Client: My target is an N-acetyltransferase from Bacillota, possibly just one domain of it. What is the site like, given these sequences?

Target: MIRPLVESDFNAAIQIVNRNWKNVYVGYVNQGLLNDAGCQERSQQLREDFINHRLSEYVWEESGQILGLLSMGTTADTDKASAFEIWRIYIAAEAQGKGIGGRLLVFAEQMAKENGYSEIIIWAFSENARAIRFYQKYGYQIDKKAYLNAPYLTYGTRLSKNIS

Starting nanobody: EVQLVESGGGLVQPGGSLRLSCAASGFTFSVFYISWVRQAPGKGLEWVATISQDGSEKDYVDSVQGRFTISRDNAKKSLYLQMNSLRAEDTAVYYCARLRLGIPDPEPLIYKRGQGTLVTVSS

Structure prediction before any mutation:
Amino acid sequence: MIRPLVESDFNAAIQIVNRNWKNVYVGYVNQGLLNDAGCQERSQQLREDFINHRLSEYVWEESGQILGLLSMGTTADTDKASAFEIWRIYIAAEAQGKGIGGRLLVFAEQMAKENGYSEIIIWAFSENARAIRFYQKYGYQIDKKAYLNAPYLTYGTRLSKNIS
Amino acid sequence: EVQLVESGGGLVQPGGSLRLSCAASGFTFSVFYISWVRQAPGKGLEWVATISQDGSEKDYVDSVQGRFTISRDNAKKSLYLQMNSLRAEDTAVYYCARLRLGIPDPEPLIYKRGQGTLVTVSS
């Protein structure tokens, strides 16, 4: 079930994130983000986001096991200054295909509405076709594609949904 | 608190050189890619250069390739930009930044930046 992330969840949550990065993004994301140093950077960033309350952090838990992570909050995109953003959405490989991602999306959209937002956005690497199709299935539309310079060195796609 | 403080800007003639510095505090500097971005008068932000955690990977926007060198000293928590062969179009406020993962042509998304340091290239 969905609940707020607590500090004791951090190691399980970051393991889900780093495994997703290494397993899904191999082949198109800069290898410097997929090595141990890249994993350490993501771990520190997740901890800073949590400790400083910069993002709202939630986990999907089943029987004491963390199987998903959702990070969300205000966007940094200057051309979408009034949008809510899903900053992270990750599901453990063994828990994929069980509808957890859709439930996390619906939860994020509800939180955005409750906080007064009428638009929600998410970025995906453009080569992550599965993720893009998943968001489109839930009513998201592509509104921007851009080359992501270092450190990514690959294309990104932003998707947007009106949630009024 | 994450802080980045830029220095070393000034007025220089075309063809001249400047070295910018950035002092970092409030985070584990050595764990992050760090970038320089700039904003010319009346323009949006432009990505300039990015350096990897250990300094082994350096990337530059085409317009500065071969003229600018990014470097870092993790022991001093400092980032540098050596700017040679400066041109009038390099005139901008330069910012040291941690970029948000995911984004930026033509406008970099900033997780955190400093107040900037002004570089003016003029005869």

Consultant: It spans a polar helical face bearing E41, Q45 and E48, strand residues including W87, and a loop running through A150, P151 and Y152. Every structure and outcome I describe is a computational prediction, with no assay behind it. Numbering runs sequentially along each chain and follows no antibody scheme.

Client: Compare each candidate with the parent sequence, meaning the best so far. In the binder's CDR3, P104 grazes target Y147 and N149. What does P to F at position 104 do to affinity?

Consultant: It leaves predicted affinity about unchanged, so proline stays. The ring rests against target N149, while binder E107 loses its hydrogen bond to target T78, perhaps an even trade.

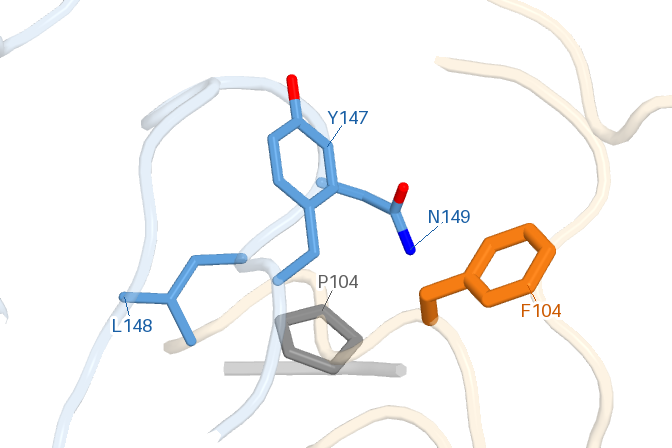
P to F at position 104, with the old side chain gray, the new one orange, and target Y147, L148 and N149 blue. Each close-up shows one of several predicted models, with close polar atoms joined by dashes; the text goes by what most predictions agree on, which may be fewer bonds.

Client: Neighboring D105 only brushes target A146 and Y147. True or false: with D to N at position 105, binding stays about equal?

Consultant: False; the candidate is predicted to bind better and becomes the parent sequence. The asparagine makes no lasting contact here, and binder L109 leaves target D77, so contacts don't explain the gain. Removing a negative charge near an acidic surface may help.

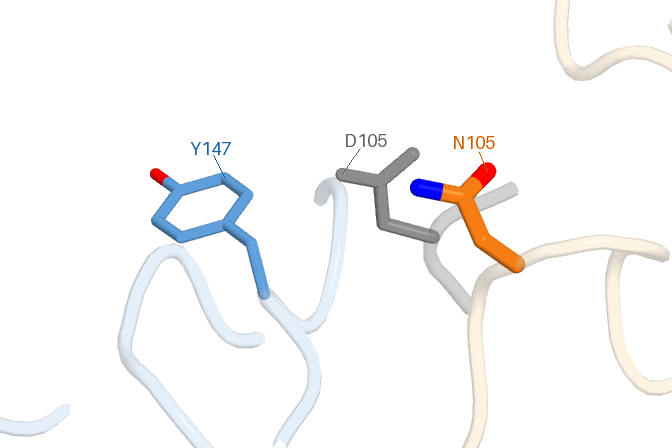
D to N at position 105, with target Y147.

Client: T50 in CDR2 sits against target A150. Tell me whether T to F at position 50 affects binding.

Consultant: It seems to: modelled binding weakens. Phenylalanine still meets A150, but binder D59 no longer does, suggesting that the ring crowds its neighbor.

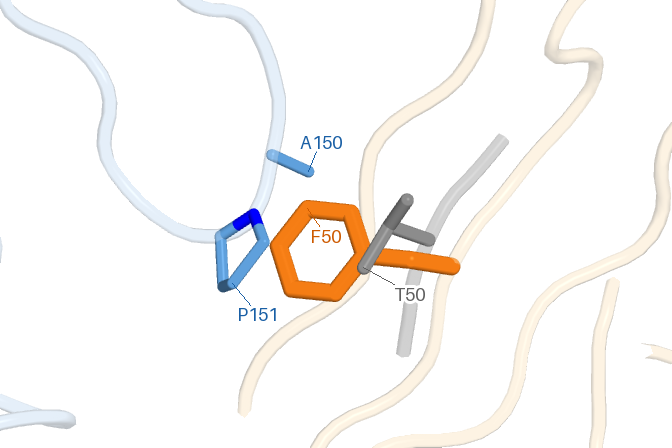
T to F at position 50, with target A150 and P151.

Client: Y111 in CDR3 hydrogen-bonds to target Q45 and E48 and lies against Q45 and R54. What does Y to I at position 111 do to affinity?

Consultant: It lowers predicted affinity. Isoleucine scarcely reaches Q45, and binder V31 loses contact with target E41. This polar patch probably needs tyrosine's reach and its hydroxyl.

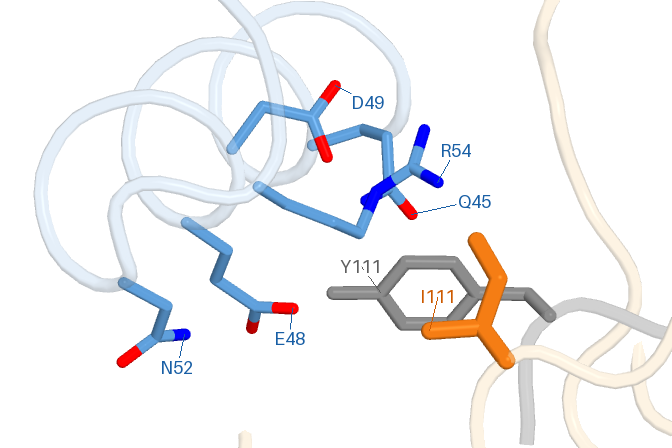
Y to I at position 111, with target Q45, E48 and R54.

Client: Q53 in CDR2 touches target A37 and hydrogen-bonds to E41. My claim is that Q to H at position 53 leaves binding about equal. True or false?

Consultant: True, as modelled, so glutamine stays. Histidine lies against both residues and keeps the bond to E41, apparently doing the same job.

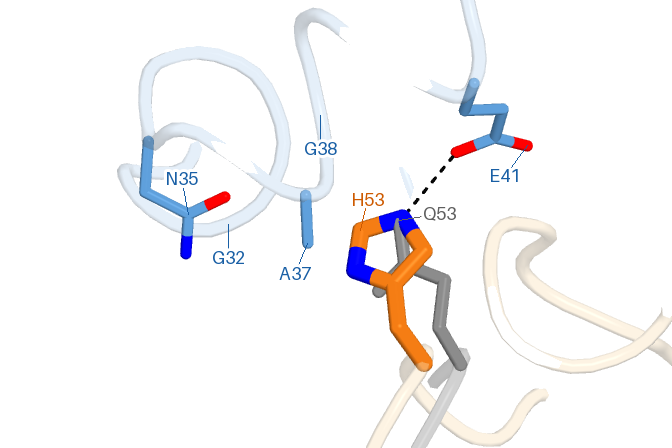
Q to H at position 53, with target A37 and E41.

Client: V31 in CDR1 rests on target Q40 and E41. Does V to Y at position 31 affect binding?

Consultant: It doesn't appear to in the predictions. Tyrosine touches and hydrogen-bonds to Q40 but gives up E41, while binder E107 gains a bond to the target's T78 backbone. Exposed hydrogen bonds may add little because water competes for them.

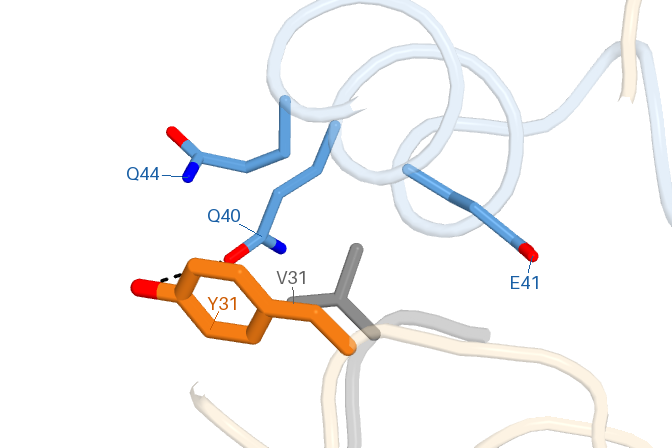
V to Y at position 31, with target Q40, E41 and Q44.

Client: Back to binder Q53, which contacts target A37 and E41. Tell me what Q to N at position 53 does to affinity.

Consultant: It lowers computed affinity. Asparagine only skims target A37 and G38. Binder R98 and R100 lose hydrogen bonds to target Q45 and Y152, although R100 gains a salt bridge to target D49 and binder L109 meets target W87. Glutamine and histidine both reach E41, so asparagine is probably too short.

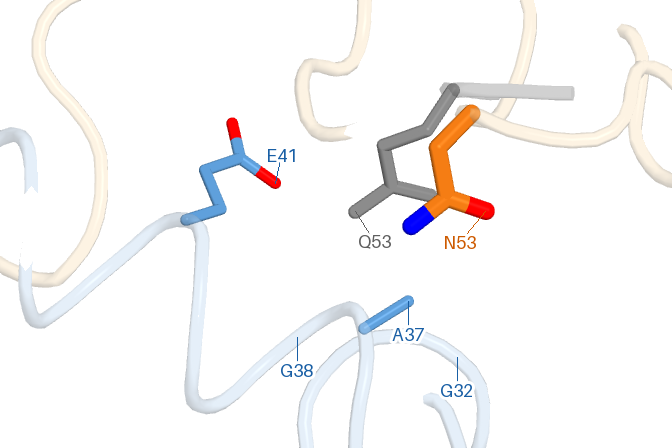
Q to N at position 53, with target A37, G38 and E41.

Client: V to N at position 31 replaces the valine lying against target Q40 and E41. True or false: this candidate and the parent sequence bind about equally?

Consultant: True, by prediction. Asparagine keeps only Q40, while binder E107 and L109 settle against target T78 and W87. Three quite different side chains fare alike, so the position looks tolerant. Valine stays.

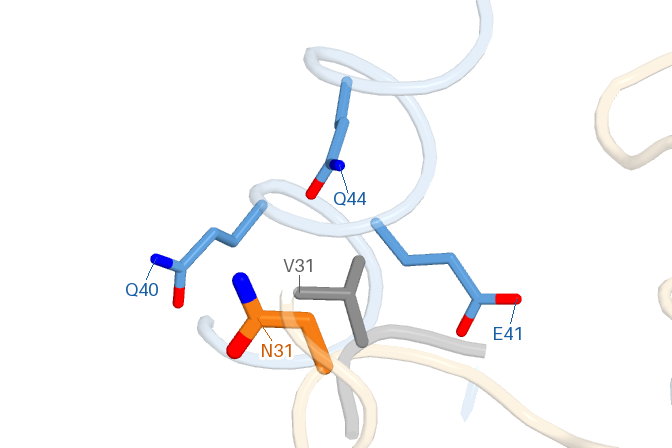
V to N at position 31, with target Q40, E41 and Q44.

Client: Tell me whether T to W at position 50, where threonine meets target A150, affects binding.

Consultant: It seems to: predicted binding weakens. Tryptophan reaches target A150 and L153, but binder Y33, E57 and D59 lose their respective contacts with target L33, N30 and A150. As with phenylalanine, bulk here probably displaces the neighbors.

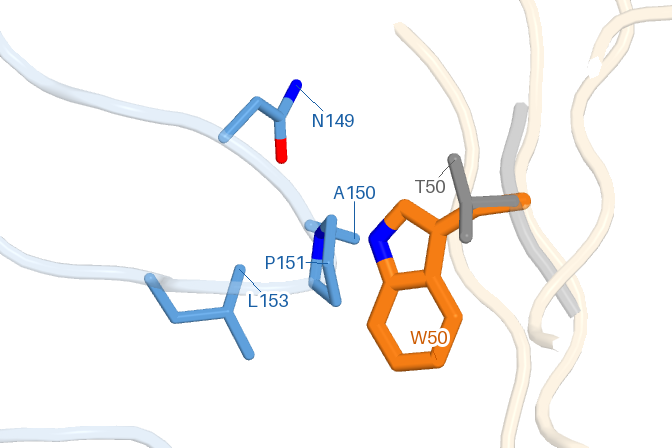
T to W at position 50, with target A150 and L153.

Client: R100 in CDR3 forms a salt bridge with target E85, leans on W87 and bonds through its backbone to Y152. What does R to H at position 100 do to affinity?

Consultant: It leaves modelled affinity much the same, so arginine stays. Histidine keeps the W87 and Y152 contacts, touches target Q45 and hydrogen-bonds to target D49 and R54. Those may offset the lost salt bridge.

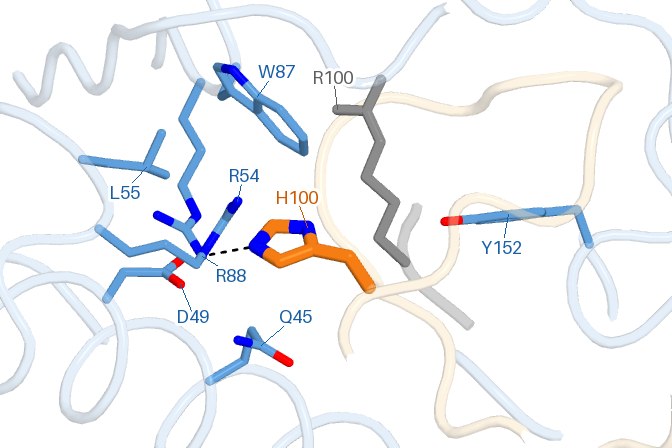
R to H at position 100, with target Q45, D49, R54, W87 and Y152.

Client: F32 in CDR1 lies against target E41 and Q44. I claim that F to S at position 32 leaves binding about equal. True or false?

Consultant: True, as computed, and the parent sequence stands. Serine keeps only E41. Binder Q53 and R98 lose hydrogen bonds to target E41 and Q45, but binder T28, V31 and Q53 gain contacts with target Q44, A37 and G32, which may compensate.

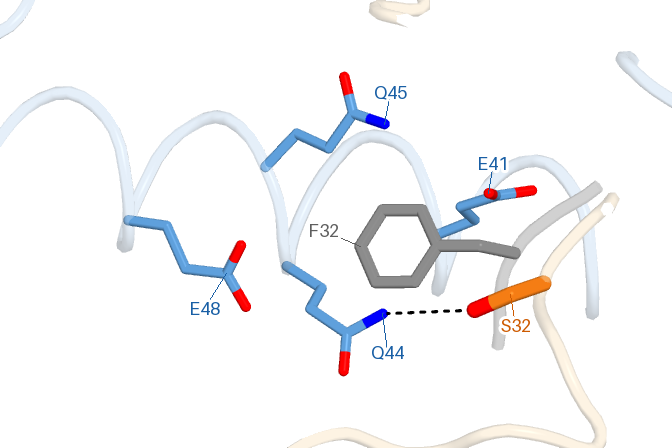
F to S at position 32, with target E41 and Q44.

Client: G102 in CDR3 makes only glancing contact with target Y152. Does G to D at position 102 affect binding?

Consultant: It seems to: predicted binding improves, and the change carries forward. Aspartate lies against target R42 and forms a salt bridge with target R88, while binder R100 pairs with target D49. These pairings probably outweigh the like charges brought together, binder D102 near target D49 and binder R100 near target R88.

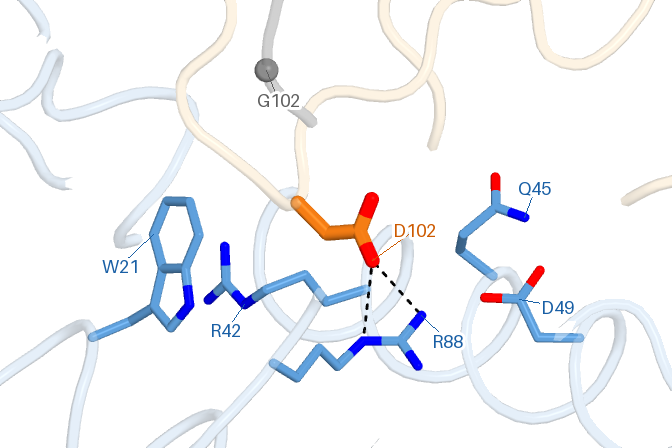
G to D at position 102, with the old binder laid onto the new pose beside target R42, D49 and R88.

Client: Binder L101 touches target L33, P151 and Y152, with a backbone hydrogen bond to Y152. What does L to V at position 101 do to affinity?

Consultant: It leaves expected affinity about level, so leucine stays. Valine holds L33 and P151, adds target E41 and R42, and makes a backbone bond to target Q45, while binder D102 takes over the Y152 bond. Either aliphatic side chain seems to fit.

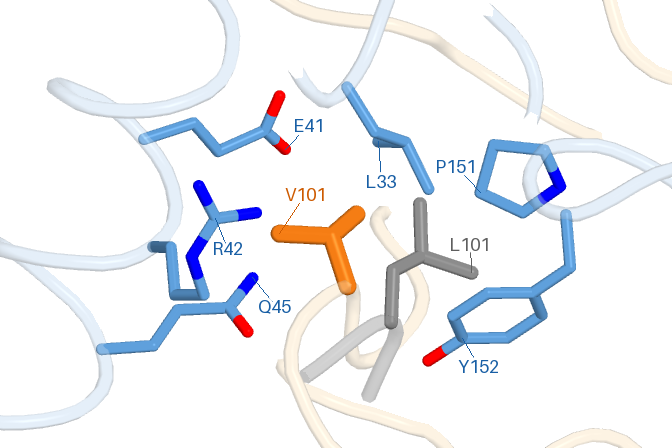
L to V at position 101, with target L33, E41, R42, Q45 and P151.

Client: Binder D102 contacts target R42 and R88, close to D49. True or false: with D to Q at position 102, binding stays about equal?

Consultant: False; the candidate is predicted to bind far worse. Glutamine merely brushes target W87 and Y152. The R88 salt bridge is gone, and binder R100 switches from target D49 back to E85. With glycine and glutamine both behind aspartate, the negative charge probably matters.

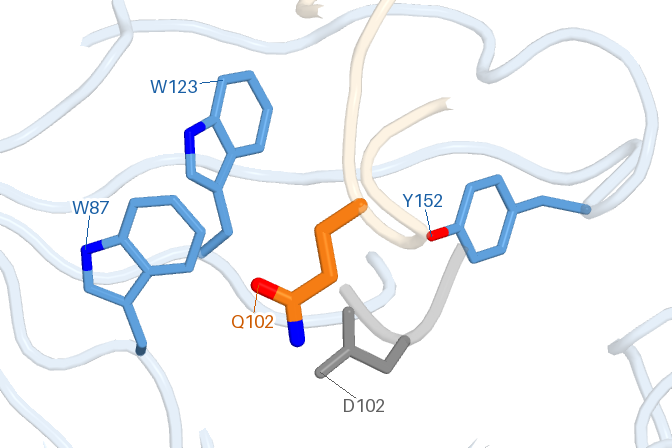
D to Q at position 102, with the old binder laid onto the new pose beside target W87, W123 and Y152.

Client: E107 in CDR3 hydrogen-bonds to target T78. Tell me whether E to K at position 107 affects binding.

Consultant: It doesn't appear to in the model, so glutamate stays. Lysine forms a salt bridge with target D77, while the binder's framework W47 loses target N149. Either charge can apparently find a partner on this loop.

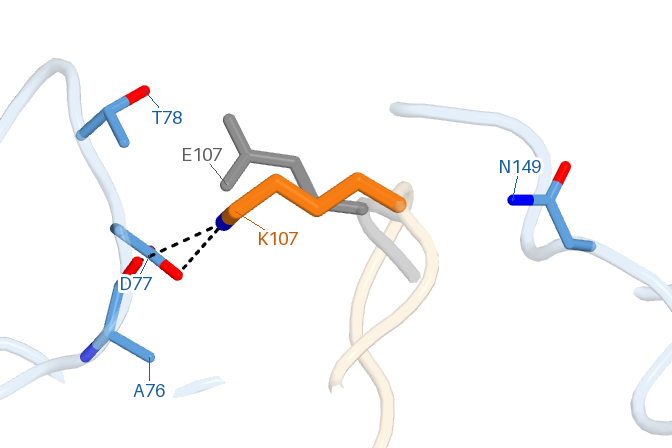
E to K at position 107, with target D77, T78 and N149.

Client: D59 in CDR2 rests against target A150. Tell me what D to L at position 59 does to affinity.

Consultant: It raises predicted affinity greatly, making this the parent sequence. Leucine covers both A150 and P151 on the target, though a few contacts elsewhere lapse, including binder E107's bond to target T78. Alanine and proline offer a nonpolar surface, which probably suits leucine far better than a charge that must shed water.

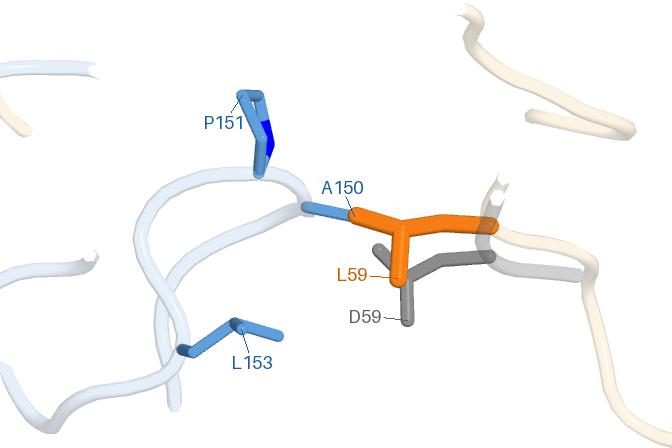
D to L at position 59, with target A150, P151 and L153.

Client: R98 in CDR3 hydrogen-bonds to target Q45 and forms a salt bridge with E48. True or false: with R to N at position 98, binding stays about equal?

Consultant: False; modelled binding is far worse, so arginine stays. Asparagine loses both interactions and hardly reaches target E41, while contacts shift around binder V31, Y33 and Q53. It probably lacks the length and charge to engage E48.

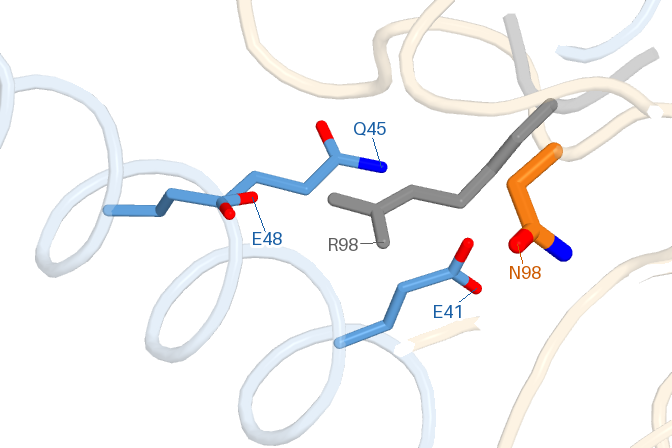
R to N at position 98, with target E41, Q45 and E48.

Client: Which design comes out best overall?

Consultant: The one combining D to N at position 105, G to D at position 102 and D to L at position 59. It is predicted to bind far better than the start, with a confidently modelled interface.

Its sequence: EVQLVESGGGLVQPGGSLRLSCAASGFTFSVFYISWVRQAPGKGLEWVATISQDGSEKLYVDSVQGRFTISRDNAKKSLYLQMNSLRAEDTAVYYCARLRLDIPNPEPLIYKRGQGTLVTVSS

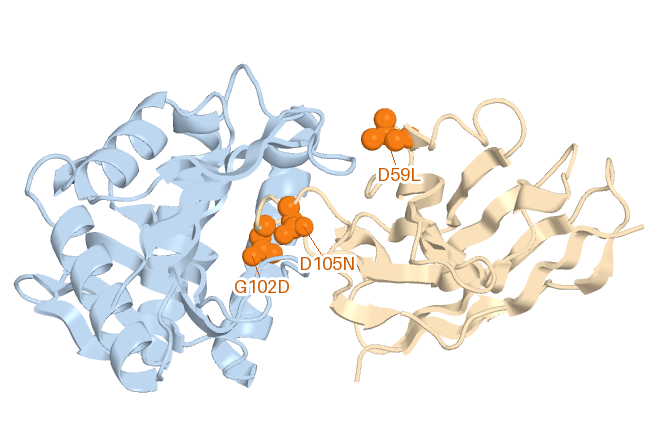
The whole final complex, with the target pale blue, the binder pale orange and side chains that differ from the start as orange spheres.

Client: So what does this target want from a binder?

Consultant: Along the helical face, the predictions favor long polar side chains: binder R98 and Y111 at target Q45, E48 and R54, and glutamine or histidine at binder position 53 to reach target E41. They favor aspartate at binder position 102, facing target R42 and R88, and neutral asparagine at 105, which in the final model hydrogen-bonds to target D77.

Around target A150 and P151 they favor nonpolar contact, from leucine at binder position 59 and leucine or valine at 101, with a small threonine at 50. Binder positions 31, 32, 100, 104 and 107 tolerate the alternatives tried without gaining from them. The predictions argue against large aromatics at 50, shorter side chains at 53, 98 or 111, aspartate at 59 or 105, and losing the negative charge at 102.